# Minibinder mutations against a Paenibacillus DUF1836 protein

A tyrosine, able both to stack against nonpolar side chains and to hydrogen-bond, sits amid the helical binding site of this target, a DUF1836 domain-containing protein from Paenibacillus. All structures and outcomes here come from computation, and none from an experiment.

Target sequence: MSKPKPLTIPSVRQTHAKQFGDREKVELKSGHYLFVQKSFAKTNIQRFLAEYIEILEQLKKNHVDSSVMQNITFVYYMLLLRHFTSLTAIPSKVEEMIEVCGKLIDLDILEQVLNAFDPKELEKMNAYIRKIEENSRQIGQQVGELLNSAAAAEQ

Starting binder, 86 residues: NFFDFFREGRGSPSISQIFFMRLRLLAYFFFYFLFVDEIIEILESGDPDDDEEIEELAEEAEDFYEEAQELMEEVKEAQEEYKRRR

Folding the sequences together gives this model.
């Protein structure tokens, strides 16, 4: 076994590239290809979630109803591709994301790409989101009880 | 259907399905908190003419929270089933 080495910025970059630089080439029926990340770095997961939240905020500004939930599935599919594949040019506008997603579905590309993600990496993302969910449920119940009391008082 | 592909075996949840359910759940909670923020802003203004608006926003917030609770139970059940099969 090698002796311990000092922590340096070059050694951090080299170790990071070795752990998170590997990609899988996915060859599509259409003759095209793309690369899919094999390992998801925590900071990339955080950026994915941050952009997801920003898009949800944009949707709220345009009057959220039950129909918007039908489109959210297409949004997070496109965000997965933008953050964890070589297809980084996916548009930022929700309307354009939905259009691109539909075309990828029609060409049978989306299924191939989503199936290329490592289940262990998706489970890592699950663990990260689960912490947020547990906090959100607890806080939401407490705030909801307070707001119901306050709304009744304002009558 | 395309979304059914992510189930492992017929009727078994996959880790991908659980992950996508969690992202939807996060959206329900986030929308709930956005309506809550709007209610708090109105309450801090103290304008009595806003009582009907507060009631409408509270109903929308409650709807999103209720949907979140229902989906959270589905996620819990799917996660437990996934663990049993692994």
């Amino acid at each position: 076994m090698s002796k311990p080495k000092p922590l340096t910025i070059p050694s951090v970059r080299q170790t990071h590239a070795k752990q998170f630089g590997d990609r899988e080439k996915v060859e599509l029926k259409s003759g095209h290809y793309l690369f899919v990340q094999k390992s998801f770095a925590k900071t990339n997961i955080q950026r994915f979630l941050a952009e997801y939240i920003e898009i949800l905020e944009q949707l709220k500004k345009n009057h959220v109803d039950s129909s918007v939930m039908q489109n959210i599935t297409f949004v997070y599919y496109m965000l997965l591709l933008r953050h964890f594949t070589s297809l980084t040019a996916i548009p930022s506008k929700v309307e354009e994301m939905i259009e691109v997603c539909g075309k990828l579905i029609d060409l049978d590309i989306l299924e191939q790409v989503l199936n290329a993600f490592d289940p262990k990496e998706l489970e890592k993302m699950n663990a990260y989101i689960r912490k947020i969910e547990e906090n959100s449920r607890q806080i939401g119940q407490q705030v909801g009880e307070l707001l119901n009391s306050a709304a009744a008082a304002e009558q | 259907n395309f979304f059914d592909f992510f189930r492992e075996g017929r009727g078994s949840p996959s880790i991908s399905q659980i992950f996508f359910m969690r992202l939807r759940l996060l959206a329900y909670f986030f929308f709930y908190f956005l309506f809550v923020d709007e209610i708090i802003e109105i309450l801090e203004s103290g304008d009595p003419d806003d009582d009907e608006e507060i009631e409408e926003l509270a109903e929308e917030a409650e709807d999103f929270y209720e949907e979140a609770q229902e989906l959270m139970e589905e996620v819990k059940e799917a996660q437990e089933e996934y663990k049993r099969r692994r």

That tyrosine is target Tyr76. The binder lays its first helix across the site, with further contacts from its N-terminal loop and second helix. Every mutation is in the binder, and each variant is made from and compared with the incumbent, the best design so far.

1. Arg22Phe/Asp51Glu/Tyr65Phe. Arg22, in the first helix, forms a salt bridge with target Glu133. In the second, Asp51 lies near target Glu154 and Tyr65 hydrogen-bonds to the target backbone at Arg137 and Gln141. Once these mutations are in, predicted affinity is lower. Both phenylalanines pack against the target, and Glu51 has no steady partner. The added packing probably cannot replace the lost salt bridge and hydrogen bonds.

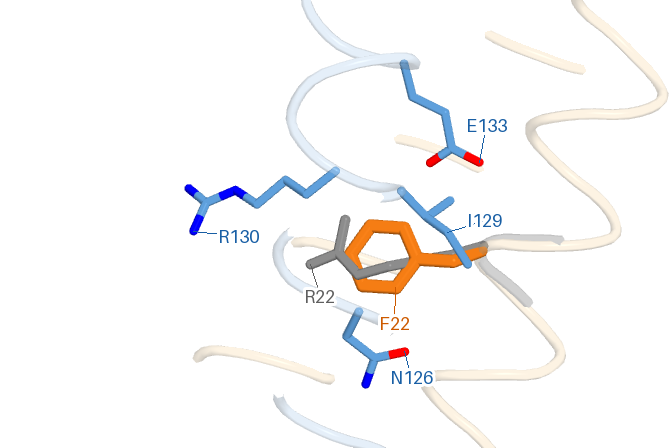
Arg22Phe beside target Asn126, Ile129, Arg130 and Glu133, with the old side chain gray, the new one orange and the target's residues blue. Dashes in these pictures mark polar contacts in a single prediction; a bond that most other predictions lack is treated as absent in the text.

2. Arg22Lys/Phe33Met. Arg22 rests on target Asn126 and Arg130 as well as pairing with Glu133, while Phe33, farther along the helix, covers target Ser136, Ile139 and Gly140. The predicted outcome is a much less stable complex. Lys22 only grazes the target, and Met33 keeps just Ile139. Positive charge alone does not preserve the salt bridge, and a flexible chain may cover this patch less well than a ring.

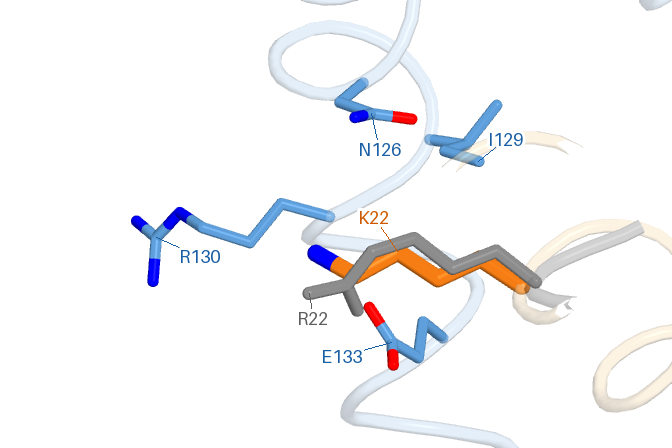
Arg22Lys with target Asn126, Ile129, Arg130 and Glu133.

3. Phe6Trp/Arg24His/Leu43Ile. Phe6, in the loop, touches target Leu114. In the first helix, Arg24 lies on target Met69 and Leu43 skims Leu147 and Glu154. This variant is predicted to bind about as well as the incumbent, which stays. Trp6 moves to target Tyr77, His24 adds a hydrogen bond to Tyr76, and Ile43 has no steady contact. Other loop contacts disappear, perhaps cancelling the gain.

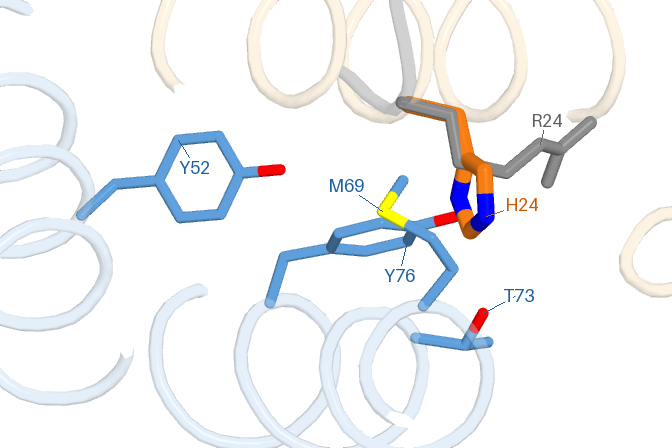
Arg24His with target Tyr52, Met69, Thr73 and Tyr76.

4. Ile15His/Leu25Tyr/Phe29Gln. Along the first helix, Ile15 meets target Pro119, Leu122 and Glu123, Leu25 meets Glu133, and Phe29 meets Ser136 and Arg137. Under these mutations, computed affinity drops sharply. His15 hydrogen-bonds to Glu123 but leaves Leu122, while Tyr25 and Gln29 keep their partners. The binder's second helix also loses packing. Less nonpolar burial is a plausible cause, though no single mutation can be blamed.

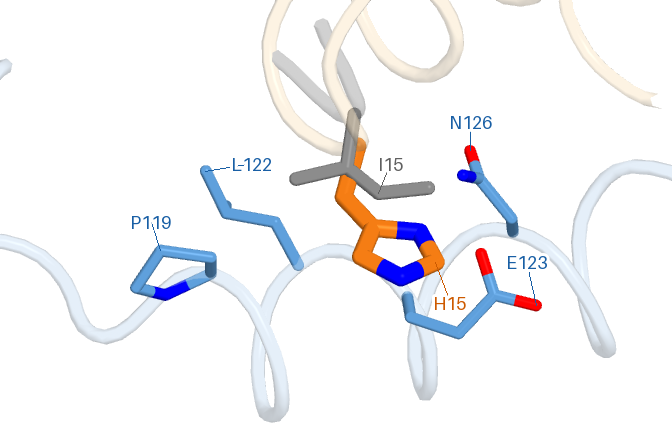
Ile15His with target Pro119, Leu122, Glu123 and Asn126.

5. Phe3Tyr/Phe6Tyr/Arg22Ile. Loop residues Phe3 and Phe6 rest on target Thr73 and Tyr77 and on Leu114, respectively, and Arg22 pairs with target Glu133. With these in the sequence, expected affinity is lower. Tyr3 loosens, Tyr6 spreads onto target Tyr77 and Glu111, and Ile22 packs without reaching Glu133. As in variants 1 and 2, the missing salt bridge is a likely contributor.

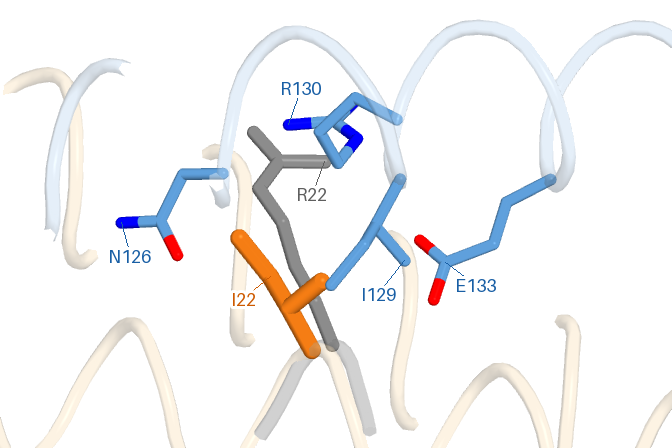
Arg22Ile with target Asn126, Ile129, Arg130 and Glu133.

6. Leu34Ile/Phe35Tyr. Both original residues lean from the first helix onto target Lys60. The pair leaves the modelled stability of the complex about unchanged and is not kept. Ile34 holds Lys60, whereas Tyr35 merely brushes target Val64, suggesting that the old ring's contact contributes little.

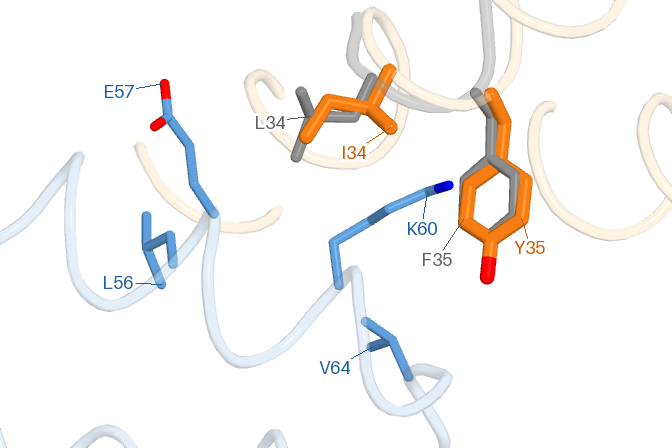
Leu34Ile/Phe35Tyr with target Leu56, Glu57, Lys60 and Val64.

7. Phe20Leu/Phe31Tyr. In the first helix, Phe20 sits on target Tyr76, Tyr77 and Leu80, and Phe31 on Leu56, Lys60, Val64, Met69 and Ile72. The variant is essentially no different from the incumbent in predicted binding and is set aside. Leu20 shifts to target Ile72, Thr73 and Tyr76. Tyr31 retains much of its packing and hydrogen-bonds to the Leu56 backbone. The new contacts seem to balance the old.

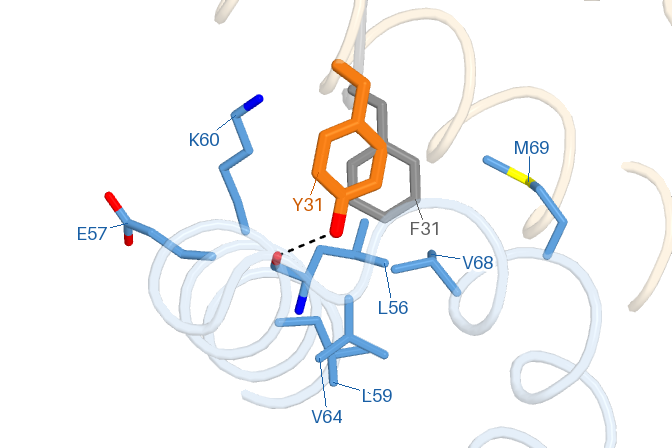
Phe31Tyr with target Leu56, Lys60, Val64, Val68 and Met69.

8. Phe20Trp/Leu26Tyr. Besides packing, Phe20 has a backbone hydrogen bond to target Tyr76, and Leu26, in the same helix, touches target Tyr52. Under this pair, predicted affinity falls steeply. Trp20 loses that bond along with Tyr77 and Leu80. Tyr26 reaches target Ile53, Leu56 and Ile132, but binder Ala27 and Phe30 lose contacts. The larger side chains may crowd the helix out of its close fit.

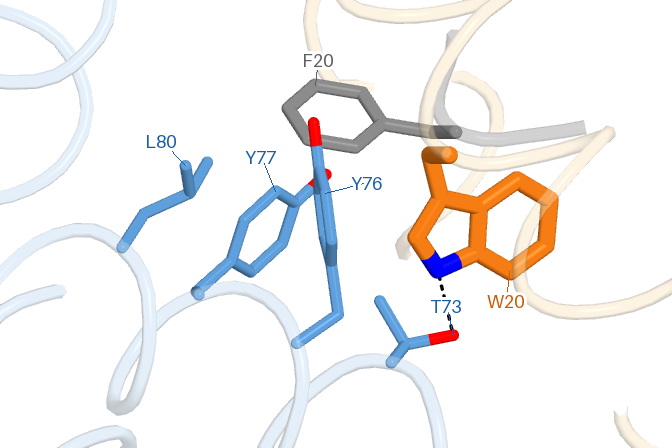
Phe20Trp with target Thr73, Tyr76, Tyr77 and Leu80.

9. Ala27Gly/Phe33Glu/Glu38Gln. In the first helix, Ala27 tucks against target Leu56 and Ile72, Phe33 covers the Ile139 patch, and Glu38 forms a salt bridge with Lys60. Once all three are changed, computed affinity is lower. Gly27 and Glu33 make only glancing contact, and the salt bridge is gone. Lost nonpolar packing probably matters, and glycine also tends to weaken helices.

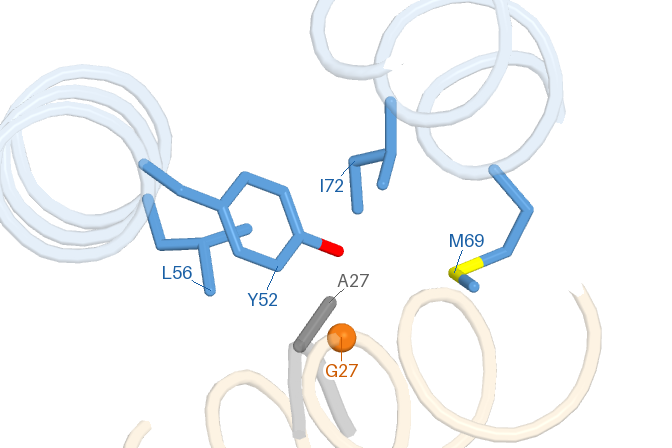
Ala27Gly with target Tyr52, Leu56, Met69 and Ile72.

10. Leu23Asp/Phe33Lys. Leu23, at the heart of the interface, nests among target Phe48, Tyr52, Tyr76 and Ile129, while Phe33 lies over Ser136, Ile139 and Gly140. The modelled outcome is strong destabilization of the complex. The binder shifts, Asp23 hydrogen-bonds to target Thr73, and Lys33 keeps only Ile139. Burying a charge among aromatic rings is costly, which may explain the displacement.

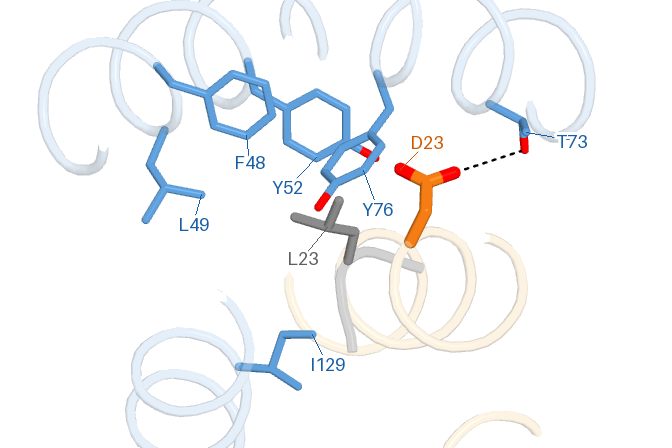
Leu23Asp with target Phe48, Tyr52, Thr73, Tyr76 and Ile129.

11. Phe5Thr/Arg24Ile. Phe5, in the loop, touches target Glu111, and Arg24 touches target Met69. This variant is a weaker predicted binder than the incumbent. Thr5 has no steady partner, and Ile24 adds target Ile72. Binder Phe19 slips off target Leu80 and Leu122, so the cost may lie partly away from the mutated positions.

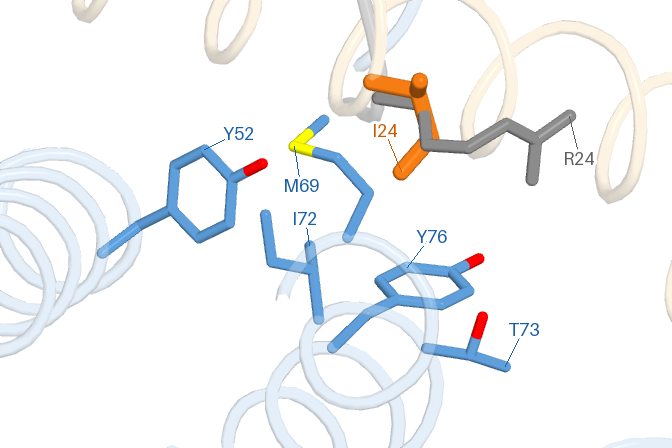
Arg24Ile with target Tyr52, Met69, Ile72, Thr73 and Tyr76.

12. Phe19Gln/Arg24Phe/Tyr32His. Phe19, in the first helix, fills a pocket lined by target Phe48, Leu80, Leu122, Met125, Asn126 and Ile129. Arg24 meets target Met69, and Tyr32 hydrogen-bonds to the backbone of target Gly140 and Gly144. Under these mutations, expected affinity moves downward. Gln19 makes new hydrogen bonds but abandons Phe48, Leu80 and Ile129. Phe24 adds target Ile72, and His32 hardly reaches Gly140. A less filled pocket and the lost tyrosine bonds could both contribute.

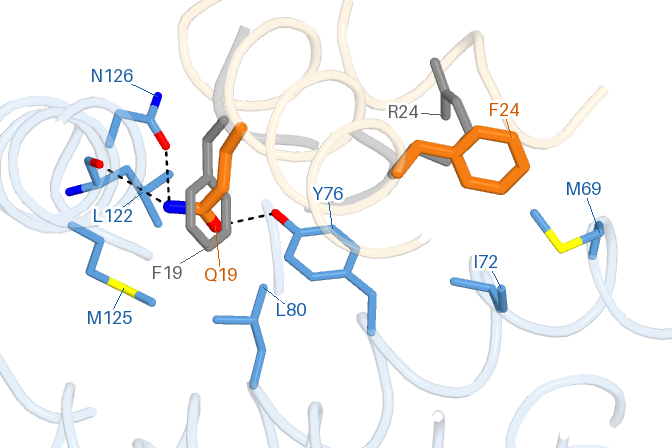
Phe19Gln/Arg24Phe with target Met69, Ile72, Tyr76, Leu122, Met125 and Asn126.

13. Ala27Leu/Leu43Ala/Tyr65Arg. Ala27 faces target Leu56 and Ile72, Leu43 skims Leu147 and Glu154, and Tyr65 bonds to the backbone of Arg137 and Gln141. With these changes in place, predicted affinity is far lower. No reliable bound arrangement emerges, so contacts cannot explain the result. Branched Leu27 might fit poorly, or Arg65 might be repelled by target Arg137.

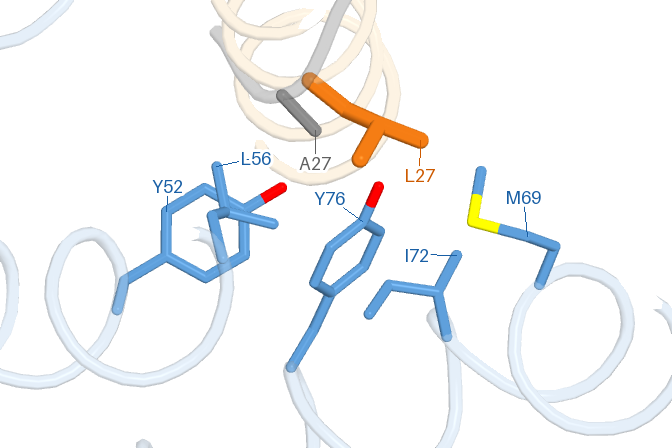
Ala27Leu with target Tyr52, Leu56, Met69, Ile72 and Tyr76.

14. Ser16Leu/Ala27Met/Gln69Glu. In the first helix, Ser16 just reaches target Leu122 and Ala27 sits on Leu56 and Ile72. Gln69, in the second, has no steady partner. The predicted outcome is a more stable complex, and this variant becomes the incumbent. Leu16 packs against target Leu114 and Leu122, Met27 against Leu56 and Met69, and Glu69 remains free. Binder Tyr82 gains a hydrogen bond to target Glu123. Added nonpolar burial is the likely benefit, with unbranched methionine perhaps adapting to the space, but the mutations are not tested separately.

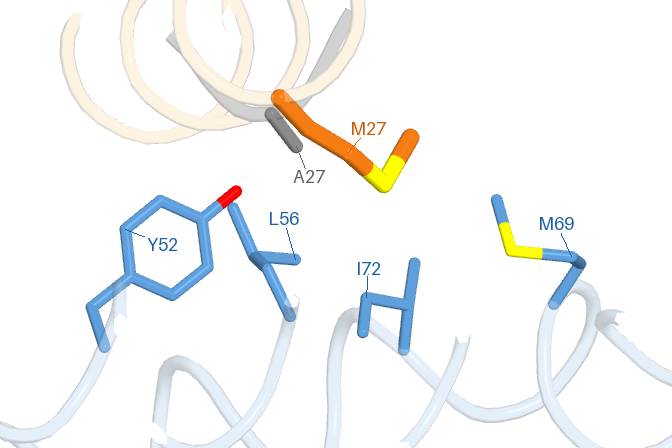
Ala27Met with target Tyr52, Leu56, Met69 and Ile72.

15. Arg7Gln/Phe19Met/Glu38Lys. Arg7, in the loop, has no steady contact, Phe19 occupies the pocket by target Phe48 and Leu80, and Glu38 pairs with target Lys60. The variant roughly matches the incumbent in computed binding and is not kept. Met19 packs on target Tyr76, Leu122, Met125 and Asn126, while Gln7 and Lys38 have no steady partners. Methionine appears to be a workable nonpolar substitute, and the Lys60 salt bridge seems dispensable here.

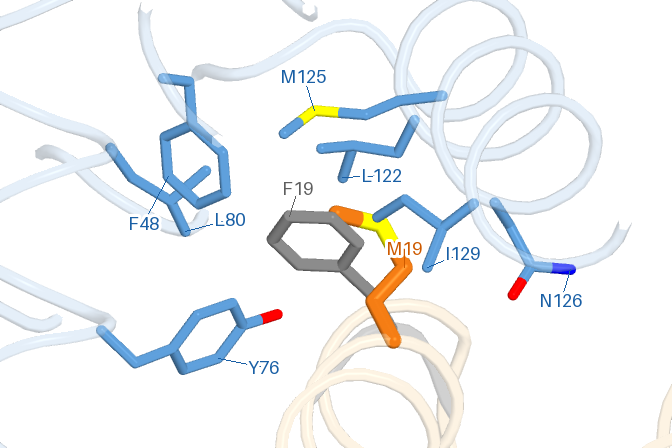
Phe19Met with target Phe48, Tyr76, Leu80, Leu122, Met125 and Asn126.

16. Leu16Met/Leu23Ile/Phe33Tyr. Leu16 touches target Leu114 and Leu122, Leu23 sits among Phe48, Tyr52 and Tyr76, and Phe33 covers the Ile139 patch. Under this set, modelled affinity declines. All three replacements keep their partners, and Tyr33 even hydrogen-bonds to the backbone of target Ser136 and Gly140. Binder Arg24 loses a backbone bond to target Tyr76, but the contacts offer no clear explanation.

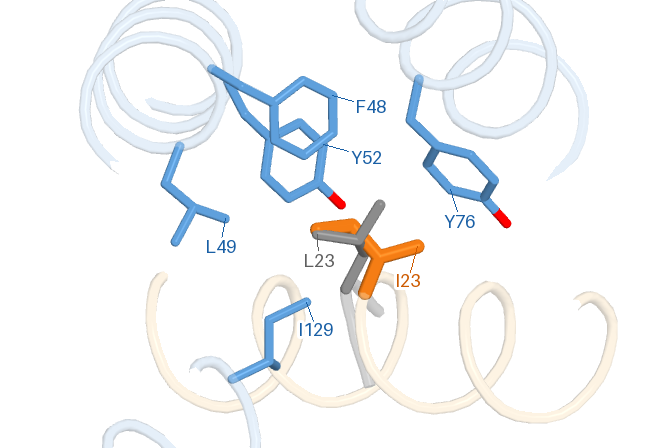
Leu23Ile with target Phe48, Leu49, Tyr52, Tyr76 and Ile129.

17. Phe2Pro/Phe5Pro. In the incumbent, neither loop phenylalanine touches the target steadily. Once both are proline, predicted affinity is higher, and the variant becomes the incumbent. Pro2 stays free while Pro5 settles on target Leu114 and Asn115. Binder Asn1 now hydrogen-bonds to target Tyr77, and binder Phe6 gains target Phe117 and Pro119. Proline restricts the backbone, so the pair may hold the loop in a shape that suits this surface.

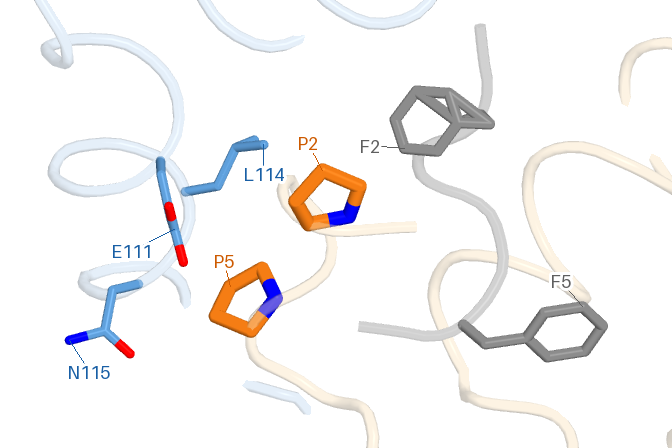
Phe2Pro/Phe5Pro with target Glu111, Leu114 and Asn115, the old binder overlaid on the new pose.

18. Asn1Leu/Phe31Leu/Tyr32His. Asn1 hydrogen-bonds to target Tyr77, Phe31 rests on Leu56 and Lys60, and Tyr32 bonds to the Gly140 backbone. The computed outcome is a less stable complex. Leu1 has no steady contact, Leu31 trades Leu56 for target Met69, and His32 again only grazes Gly140. Binder Pro5 also loses its contacts. Removing the hydrogen bonds may loosen both ends of the interface.

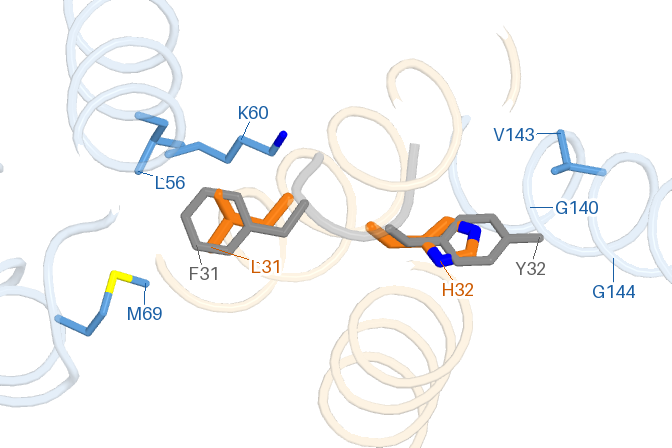
Phe31Leu/Tyr32His with target Leu56, Lys60, Met69 and Gly140.

The best design overall is variant 17, which carries Phe2Pro/Phe5Pro/Ser16Leu/Ala27Met/Gln69Glu. It is predicted to bind more strongly than the start, and its interface is modelled with confidence.

Final binder: NPFDPFREGRGSPSILQIFFMRLRLLMYFFFYFLFVDEIIEILESGDPDDDEEIEELAEEAEDFYEEAEELMEEVKEAQEEYKRRR

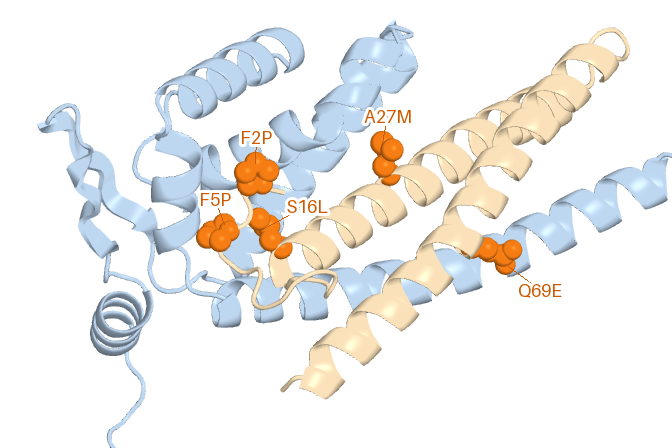
The final complex, with the target pale blue, the binder pale orange and side chains that differ from the start as orange spheres.

The predictions favor a binder whose first helix presents a nonpolar face to target Phe48, Tyr52, Leu56, Tyr76 and Leu80. Because mutations come in groups, preferences at single positions are inferences. Binder Phe19, Phe20 and Leu23 form the core, with methionine apparently tolerated at 19 and leucine at 20. The favored additions are leucine at 16, methionine at 27 and prolines at 2 and 5.

Around that core, the predictions favor arginine at 22 for target Glu133, phenylalanine at 33 over target Ile139, and tyrosines at 32 and 65 to reach the target backbone around Gly140. Binder positions 34, 35 and 38 look more forgiving. They disfavor charge at 23 or 33, polar replacements at 15, 19 or 29, histidine at 32, and enlarging 20 and 26 together.